A nanobody against peptide deformylase

The nanobody covers a surface of peptide deformylase made of an N-terminal loop, a central loop and strand, and a helix and strand leading into the C-terminal tail. Leucine, isoleucine and valine side chains lie here among charged residues and exposed backbone groups.

Target sequence: MIRKILTGNNKILRTPSKEVVFPLSKEAKESLEDLLETVKTQKDPEGQGLAAPQIGKSLGIFVMQKDKVYREAINPKIIKKSKETNFFTLGKDKCILEGCLSVPDVYGELERPYKVEVTYFDKRGKEIKETLEGMASICFQHEFDHLEGVLFIDKVLEQGGKLFEIEGENWKEIIL

Starting nanobody sequence: EVQLVESGGGLVQAGGSLRLSCVASGITLNSILTAWYRQPPGNERDWVATIFKEFNVYADSVKGRFTVSRDNAKNTLYLQMNSLEPEDTATYYCWDYDHNIWGQGTLVTVSS

Here is the predicted structure of the unmutated complex.
Amino acid sequence: MIRKILTGNNKILRTPSKEVVFPLSKEAKESLEDLLETVKTQKDPEGQGLAAPQIGKSLGIFVMQKDKVYREAINPKIIKKSKETNFFTLGKDKCILEGCLSVPDVYGELERPYKVEVTYFDKRGKEIKETLEGMASICFQHEFDHLEGVLFIDKVLEQGGKLFEIEGENWKEIIL
Amino acid sequence: EVQLVESGGGLVQAGGSLRLSCVASGITLNSILTAWYRQPPGNERDWVATIFKEFNVYADSVKGRFTVSRDNAKNTLYLQMNSLEPEDTATYYCWDYDHNIWGQGTLVTVSS
């Protein structure tokens, strides 16, 4: 089912999500399907990921696009973060701006670890352990933050980064 | 004339609560971004909390203890501070992004 994406100070968006127990409940299975269906409806820009809190489900589940394929991540964990950041590795002005479906019309410059070592489970309960870098690392960290009740704007403001608001076709830079 | 005026500071024991107010005059506190900052004695100014659009955002050091809010009818920004700790001792300033104006500050002292 295509779900409404929550915004603002919604309590579910701001509360840590509950860990999922295997075998998956009906709610967890439906949430995975709903996340995939909902994220695929997003155009201009195309949805890169969606976490369960964003559709009103307090579950440790997100979906994200990697290499143009959507993957589910259940009970994800970040085990290690590189000291090197995207700003250091790529140069600040070559990094993508982060946006979020729960923070419409806003983008931000956000420095994050360039590489992460992660674990998560697929929908069959198989544990996956991998190292992600670049865009995949940034996307994983973004979706993982949702499971902790953290929005990307929290981190941008904490590090004194730039925010951009889109008003029609115009971009308004907000320099802190 | 345009100004922001903070009030509500004072001396409080650790674990206590204070509510700061920032009243605007000459402008409307309806900026895309309004914020609280603090300057601990002998230190640089630190970000505390922001209202950005419809979002309330907090520094990690105050998350769960402080609540920012705005009352448009009273043209006032608030900071509710609970579970105060000695490291919260600082002069607290409000700031309006659209007009780039700061208040004069209000001193909060948290004793152990």
């Amino acid at each position: 089912m295509i779900r409404k994406i929550l915004t603002g100070n919604n309590k579910i968006l701001r509360t840590p999500s509950k860990e999922v127990v295997f075998p998956l409940s009906k709610e967890a299975k439906e949430s995975l399907e709903d996340l995939l269906e909902t994220v695929k409806t997003q155009k201009d820009p195309e949805g890169q990921g969606l976490a369960a809190p964003q559709i009103g489900k307090s579950l440790g589940i997100f979906v994200m696009q990697k290499d143009k394929v959507y993957r589910e991540a259940i009970n994800p964990k970040i085990i290690k973060k590189s000291k090197e950041t995207n700003f250091f590795t790529l140069g600040k002005d070559k990094c993508i701006l982060e946006g979020c479906l729960s923070v419409p019309d806003v983008y931000g410059e956000l420095e994050r670890p360039y590489k992460v070592e992660v674990t998560y489970f697929d929908k069959r309960g198989k544990e996956i352990k991998e190292t992600l870098e670049g865009m995949a690392s940034i996307c994983f960290q973004h979706e993982f933050d949702h499971l902790e009740g953290v929005l990307f704007i929290d981190k941008v403001l904490e590090q004194g980064g730039k925010l951009f608001e889109i008003e029609g076709e115009n971009w308004k830079e907000i320099i802190l | 004339e345009v100004q922001l005026v903070e009030s509500g500071g004072g001396l409080v024991q650790a674990g206590g609560s204070l509510r700061l107010s920032c009243v605007a005059s000459g402008i409307t506190l309806n900026s895309i971004l309004t914020a609280w900052y603090r300057q601990p004695p002998g230190n640089e100014r630190d970000w505390v909390a922001t209202i950005f659009k419809e979002f309330n955002v907090y520094a990690d050091s105050v998350k769960g203890r402080f609540t920012v809010s705005r009352d448009n009818a009273k043209n006032t920004l608030y900071l509710q501070m609970n579970s105060l700790e000695p490291e919260d001792t600082a002069t607290y300033y409000c700031w309006d992004y659209d007009h780039n104006i700061w208040g004069q500050g209000t001193l909060v002292t948290v004793s152990s």

All structures and binding outcomes here are computed estimates, and none has been measured. Residues are numbered sequentially along each chain, without an antibody scheme. Every swap is in the nanobody, and each mutant is made from and compared with the current lead, initially the starting design.

The first mutant has serine in place of Phe55, a CDR2 residue whose ring rests against target Gly8, Val103, Leu151 and Ile153. Predicted binding is far weaker, and no reliable bound arrangement emerges. Serine is probably too small and polar to fill this largely nonpolar site.

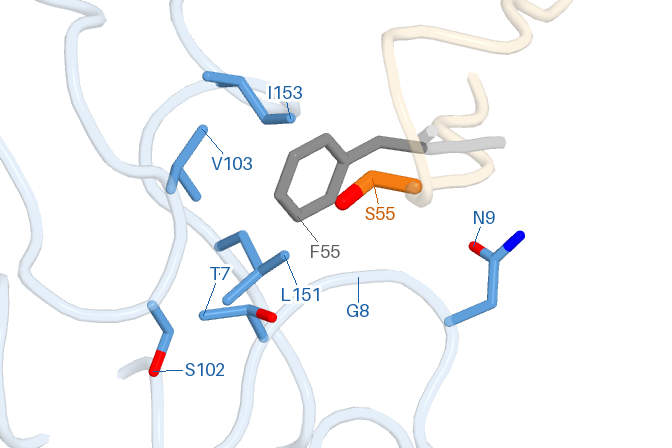
Serine in place of Phe55 near target Gly8, Val103, Leu151 and Ile153, with the old side chain gray, the new one orange and target residues blue. Dashes in these pictures mark polar contacts in a single prediction; some don't hold up in repeat predictions, and the text doesn't count them.

The next combines tyrosine in place of Phe55 with leucine in place of Phe52, a CDR2 residue touching target Val106, Ile153, Leu163 and Ile174. It is a far poorer predicted binder. The complex cannot be modelled with confidence, and this pair alone does not show which swap is responsible.

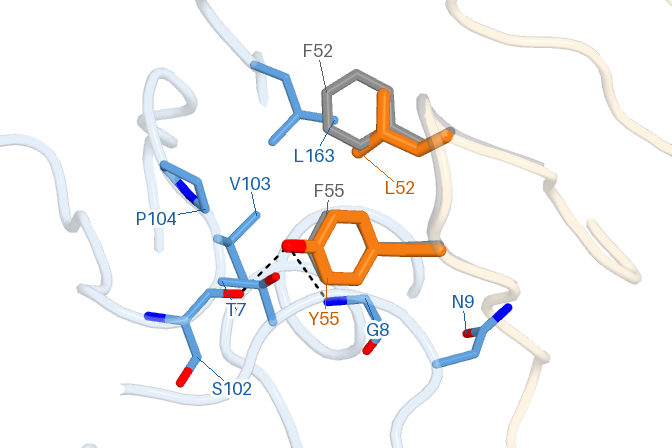
Tyrosine in place of Phe55 and leucine in place of Phe52, with target Gly8, Ser102, Val103 and Leu163.

Tryptophan in place of Thr50 comes with isoleucine in place of Asp98. The threonine touches target Leu157, while the aspartate, in CDR3, forms a salt bridge with target Lys172. Predicted binding is greatly reduced, leaving the nanobody's placement uncertain. Crowding against the helix, loss of the charge pair, or both could be the cause.

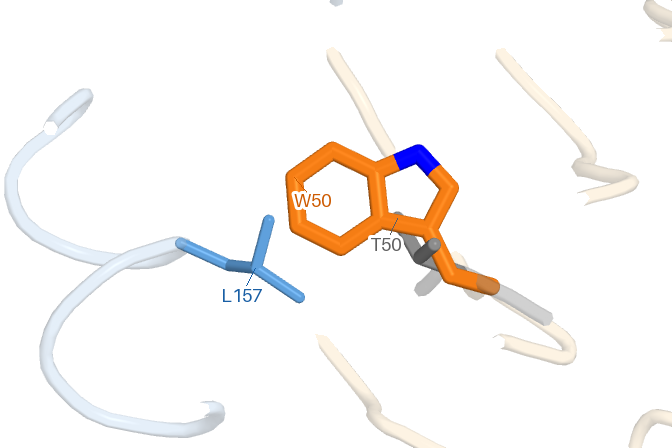
Tryptophan in place of Thr50, beside target Leu157.

Leucine in place of Phe52 is then tried alone, changing the ring that spans the target's strands, helix and tail. Predicted binding is much weaker, with no dependable model of the complex. In this setting, the smaller side chain may leave a gap that nothing makes up for.

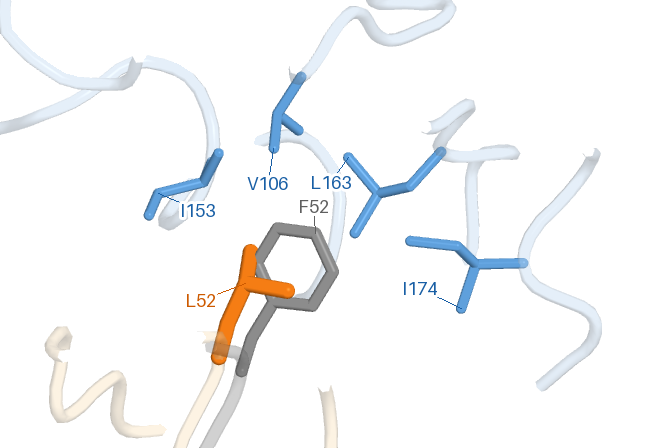
Leucine in place of Phe52, with target Val106, Ile153, Leu163 and Ile174.

Arginine in place of Val57 alters a CDR2 residue lying against Ile153, Asp154 and Leu157 of the target helix. This mutant is a far poorer predicted binder and has no well-defined position on the target. Despite acidic residues nearby, a long, charged chain probably fits badly where compact valine sits.

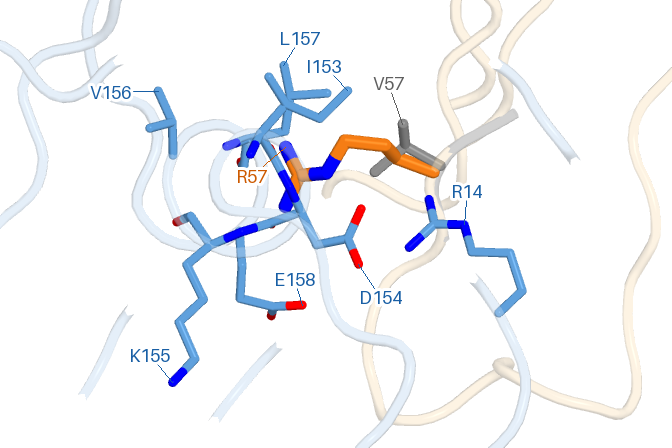
Arginine in place of Val57, overlaid on the current lead's pose near target Ile153, Asp154 and Leu157.

Another mutant has proline in place of Ile32 and aspartate in place of Asn56. The isoleucine, in CDR1, touches target Glu165 and Ile174, and the asparagine's backbone hydrogen-bonds to target Asn9 and Arg14. Predicted binding is reduced. Asp56 keeps those bonds and adds one to Asn9, but Pro32 makes no lasting contact. The nanobody's Phe52 also loses target Ile153, and its Glu54 loses a backbone bond to Asn9. The losses appear to outweigh the gain, though neither swap is tested alone.

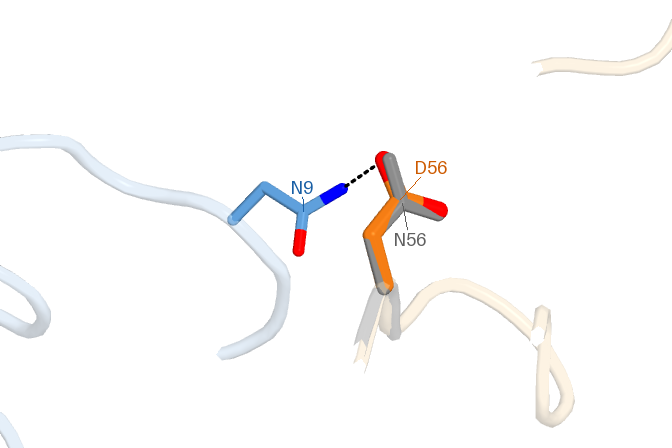
Aspartate in place of Asn56, beside target Asn9.

Tyrosine in place of His99 changes a CDR3 residue with no persistent target contact. Predicted binding is essentially unchanged, and the swap is not kept. The tyrosine does not engage the target either, which probably explains the indifference.

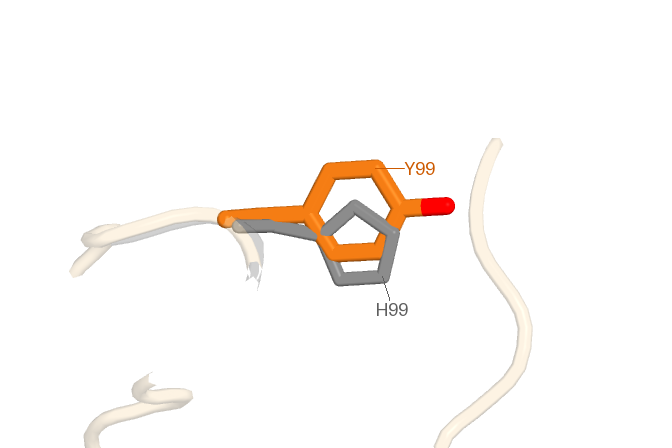
Tyrosine in place of His99, with no target residue near enough to show.

Isoleucine in place of Tyr58 removes a CDR2 ring that only grazes target Glu158. Predicted binding is stronger, and this mutant becomes the current lead. Ile58 has no stable contact with the target, so the contacts do not explain the gain.

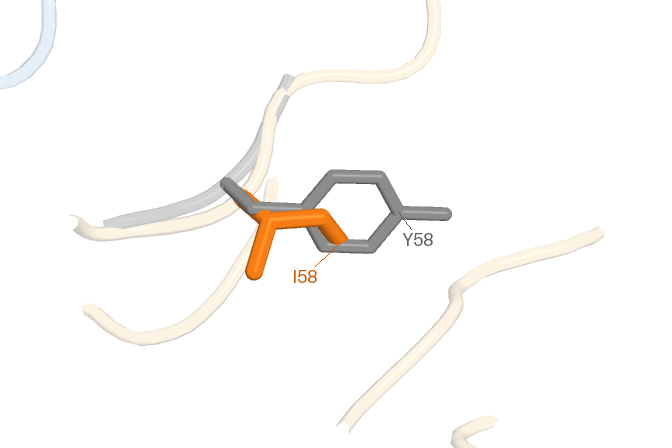
Isoleucine in place of Tyr58, with no target residue near enough to show.

With Ile58 carried forward, serine in place of Phe52 is paired with valine in place of Asp98. The ring has its usual nonpolar partners, while the aspartate now only brushes target Lys172. The result is a much poorer predicted binder with no trustworthy bound model. Lost packing at position 52 is a plausible cause, but the valine may contribute.

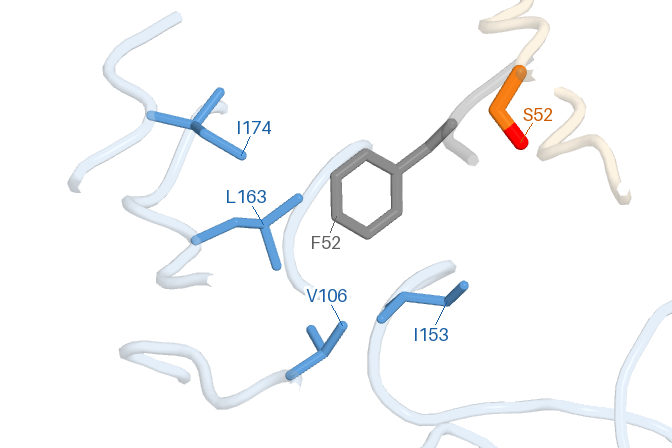
Serine in place of Phe52, overlaid on the current lead's pose among target Val106, Ile153, Leu163 and Ile174.

Valine in place of Phe52 changes only the ring touching target Val106, Ile153, Leu163 and Ile174. Predicted binding is sharply reduced, and the bound arrangement is again uncertain. Nonpolar character alone seems insufficient here, perhaps because valine has so little reach.

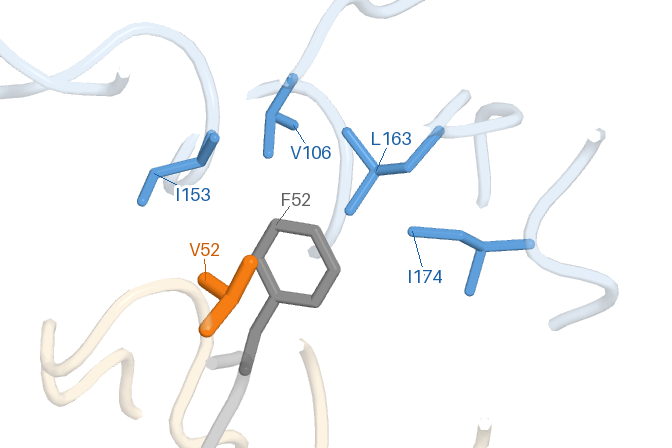
Valine in place of Phe52, with target Val106, Ile153, Leu163 and Ile174.

Tyrosine in place of Phe55, now as a single swap, adds a hydroxyl to the ring lying against target Gly8, Val103, Leu151 and Ile153. Predicted binding is improved, making this the current lead. Tyr55 retains that packing and hydrogen-bonds to the backbone of target Gly8 and Ser102. The site probably suits tyrosine because its nonpolar lining is edged by loop backbone within reach of the hydroxyl.

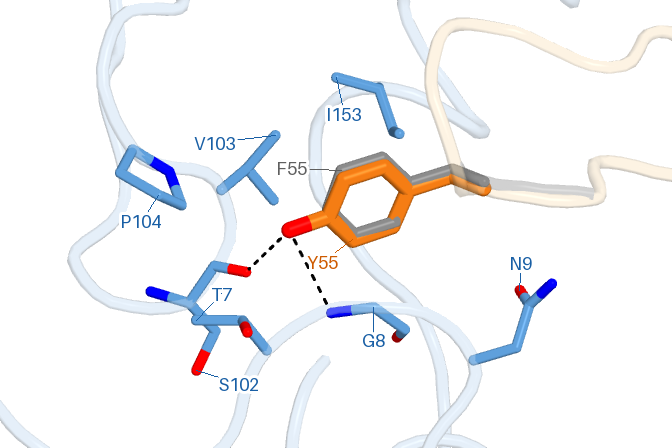
Tyrosine in place of Phe55, with target Gly8, Ser102, Val103 and Ile153.

Histidine in place of Tyr55 and tyrosine in place of Val57 together alter that site and the neighboring contact with the target helix. Predicted binding is far weaker, and no convincing complex forms in the model. Histidine may fall short of the loop backbone, tyrosine may crowd the helix, or both.

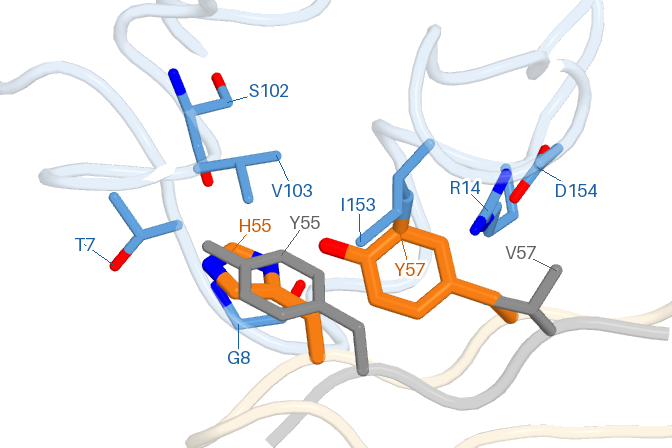
Histidine in place of Tyr55 and tyrosine in place of Val57, with target Gly8, Ser102, Ile153 and Asp154.

Serine in place of Tyr97 shortens a CDR3 residue that lies on target Ile174 and hydrogen-bonds to the backbone of target Glu173 and Ile175. This is a poorer predicted binder. Ser97 scarcely reaches Ile175, the nanobody's Asp98 loses its salt bridge, and its Lys53 leaves target Val106. Nanobody Leu33 shifts from target Leu176 to Ile174. A looser hold on the tail is the likely reason.

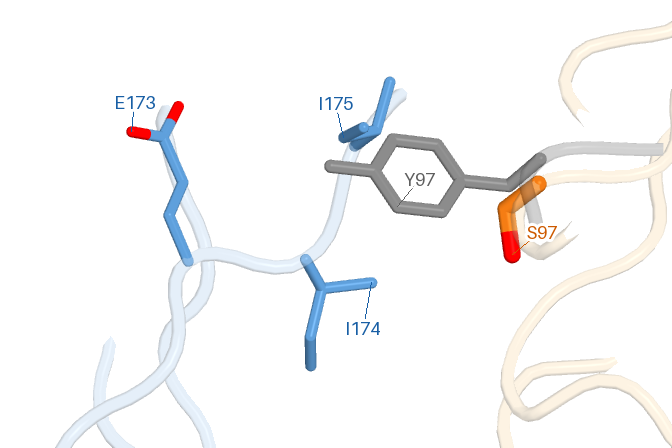
Serine in place of Tyr97, beside target Glu173, Ile174 and Ile175.

Leucine in place of Phe52 returns, this time in the lead carrying Tyr55 and Ile58, where the ring still touches target Val106, Ile153, Leu163 and Ile174. Predicted binding is greatly reduced. Leu52 keeps only Ile153. The nanobody's Lys53 gains a hydrogen bond to the backbone of target Pro104, but gives up Val106 and its salt bridge with target Glu165. The new contacts apparently fail to offset the losses in this background.

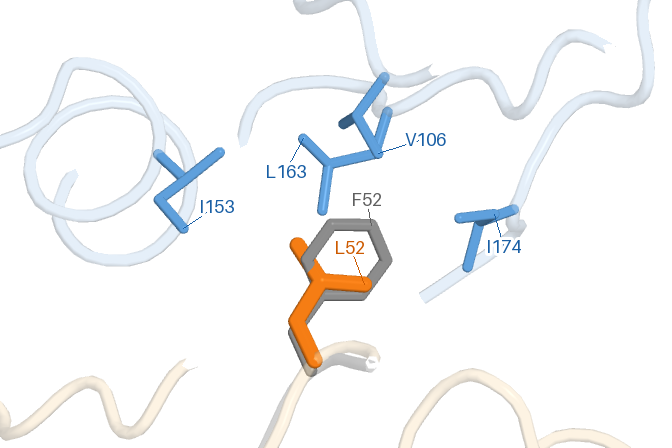
Leucine in place of Phe52, with target Val106, Ile153, Leu163 and Ile174.

The next mutant joins leucine in place of Phe52 with serine in place of Tyr97, removing two rings that both touch target Ile174. It is a better predicted binder and becomes the current lead, although each swap alone is unfavorable. Leu52 and Lys53 behave as in the preceding mutant, but Ser97 and nanobody Trp95 now both hydrogen-bond to the backbone of target Ile175, while Leu33 moves onto Ile174. Removing both rings may let the tail settle against CDR3 in a way that removing just one does not.

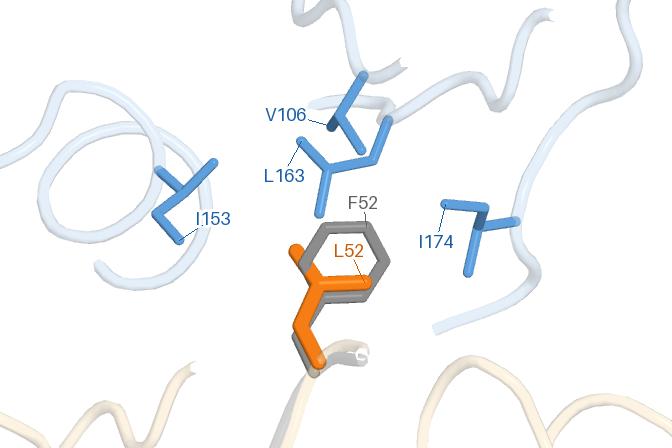
Leucine in place of Phe52 in the double mutant, with target Val106, Ile153, Leu163 and Ile174.

Isoleucine in place of Trp95 changes the CDR3 residue that now bonds to target Ile175 and lies against both it and Leu176. Predicted binding is much weaker. Ile95 touches only Leu176, and Ser97 also loses its bond to the tail, although Lys53 regains its salt bridge. Isoleucine lacks the indole's broad face and hydrogen-bond donor, which probably hold the tail in position.

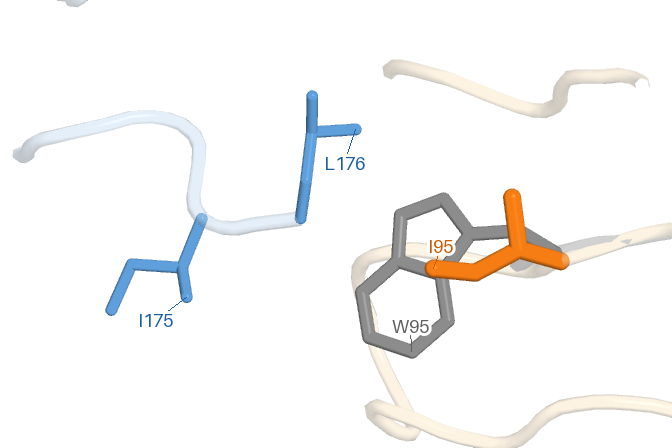
Isoleucine in place of Trp95, beside target Ile175 and Leu176.

Phenylalanine in place of Val57, against the target helix, is combined with isoleucine in place of Trp95, against the tail. The mutant is a far poorer predicted binder. The bonds to target Ile175 vanish again, and Phe57 reaches target Leu151 while Tyr55 loses both Leu151 and Ile153. The two rings may compete for space, but the swap at position 95 could account for the outcome by itself.

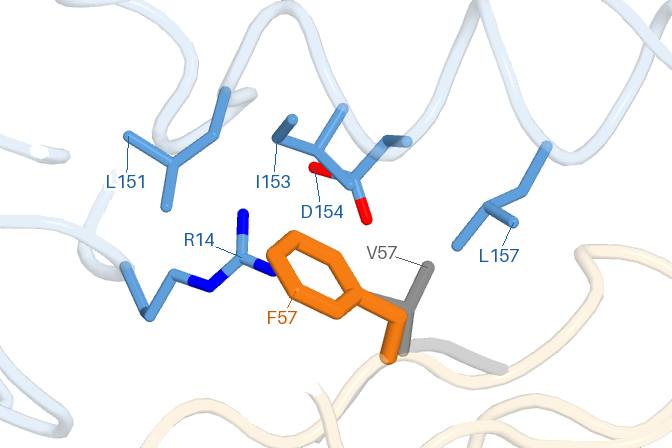
Phenylalanine in place of Val57, with target Leu151, Ile153, Asp154 and Leu157.

The best design overall carries Leu52, Tyr55, Ile58 and Ser97. It is a far better predicted binder than the starting nanobody, and its interface is modelled with confidence.

Final nanobody sequence: EVQLVESGGGLVQAGGSLRLSCVASGITLNSILTAWYRQPPGNERDWVATILKEYNVIADSVKGRFTVSRDNAKNTLYLQMNSLEPEDTATYYCWDSDHNIWGQGTLVTVSS

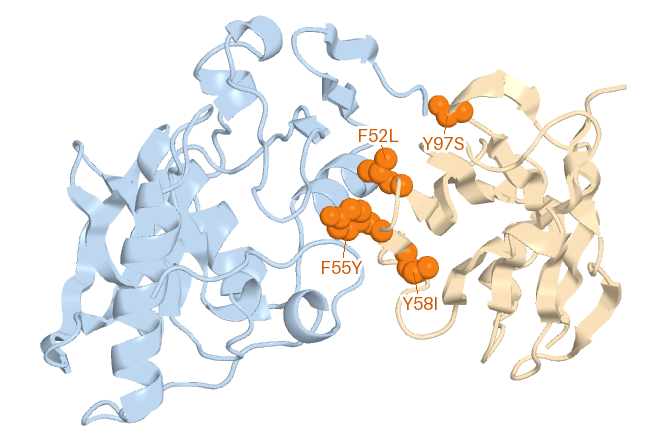
The final complex, with the target pale blue, the nanobody pale orange and side chains that differ from the start as orange spheres.

The predictions favor a binder that combines nonpolar packing with hydrogen bonds to this target's exposed backbone. Tyrosine at position 55 does both between the target's loops, and tryptophan at 95 does both on its tail. Along the helix, the favored design keeps compact Val57 and Thr50 beside framework Trp47, and its Ile32 and Leu33 cover target Ile174. Positions 52 and 97 are best chosen together: leucine with serine is preferred to the original aromatic pair, and either mixed pair fares worse than both. Isoleucine is favored over tyrosine at 58 for reasons the contacts leave open. The predictions argue against serine at 55, arginine at 57, isoleucine at 95 and shrinking 52 or 97 alone, and, less certainly, against large rings at 50 or 57.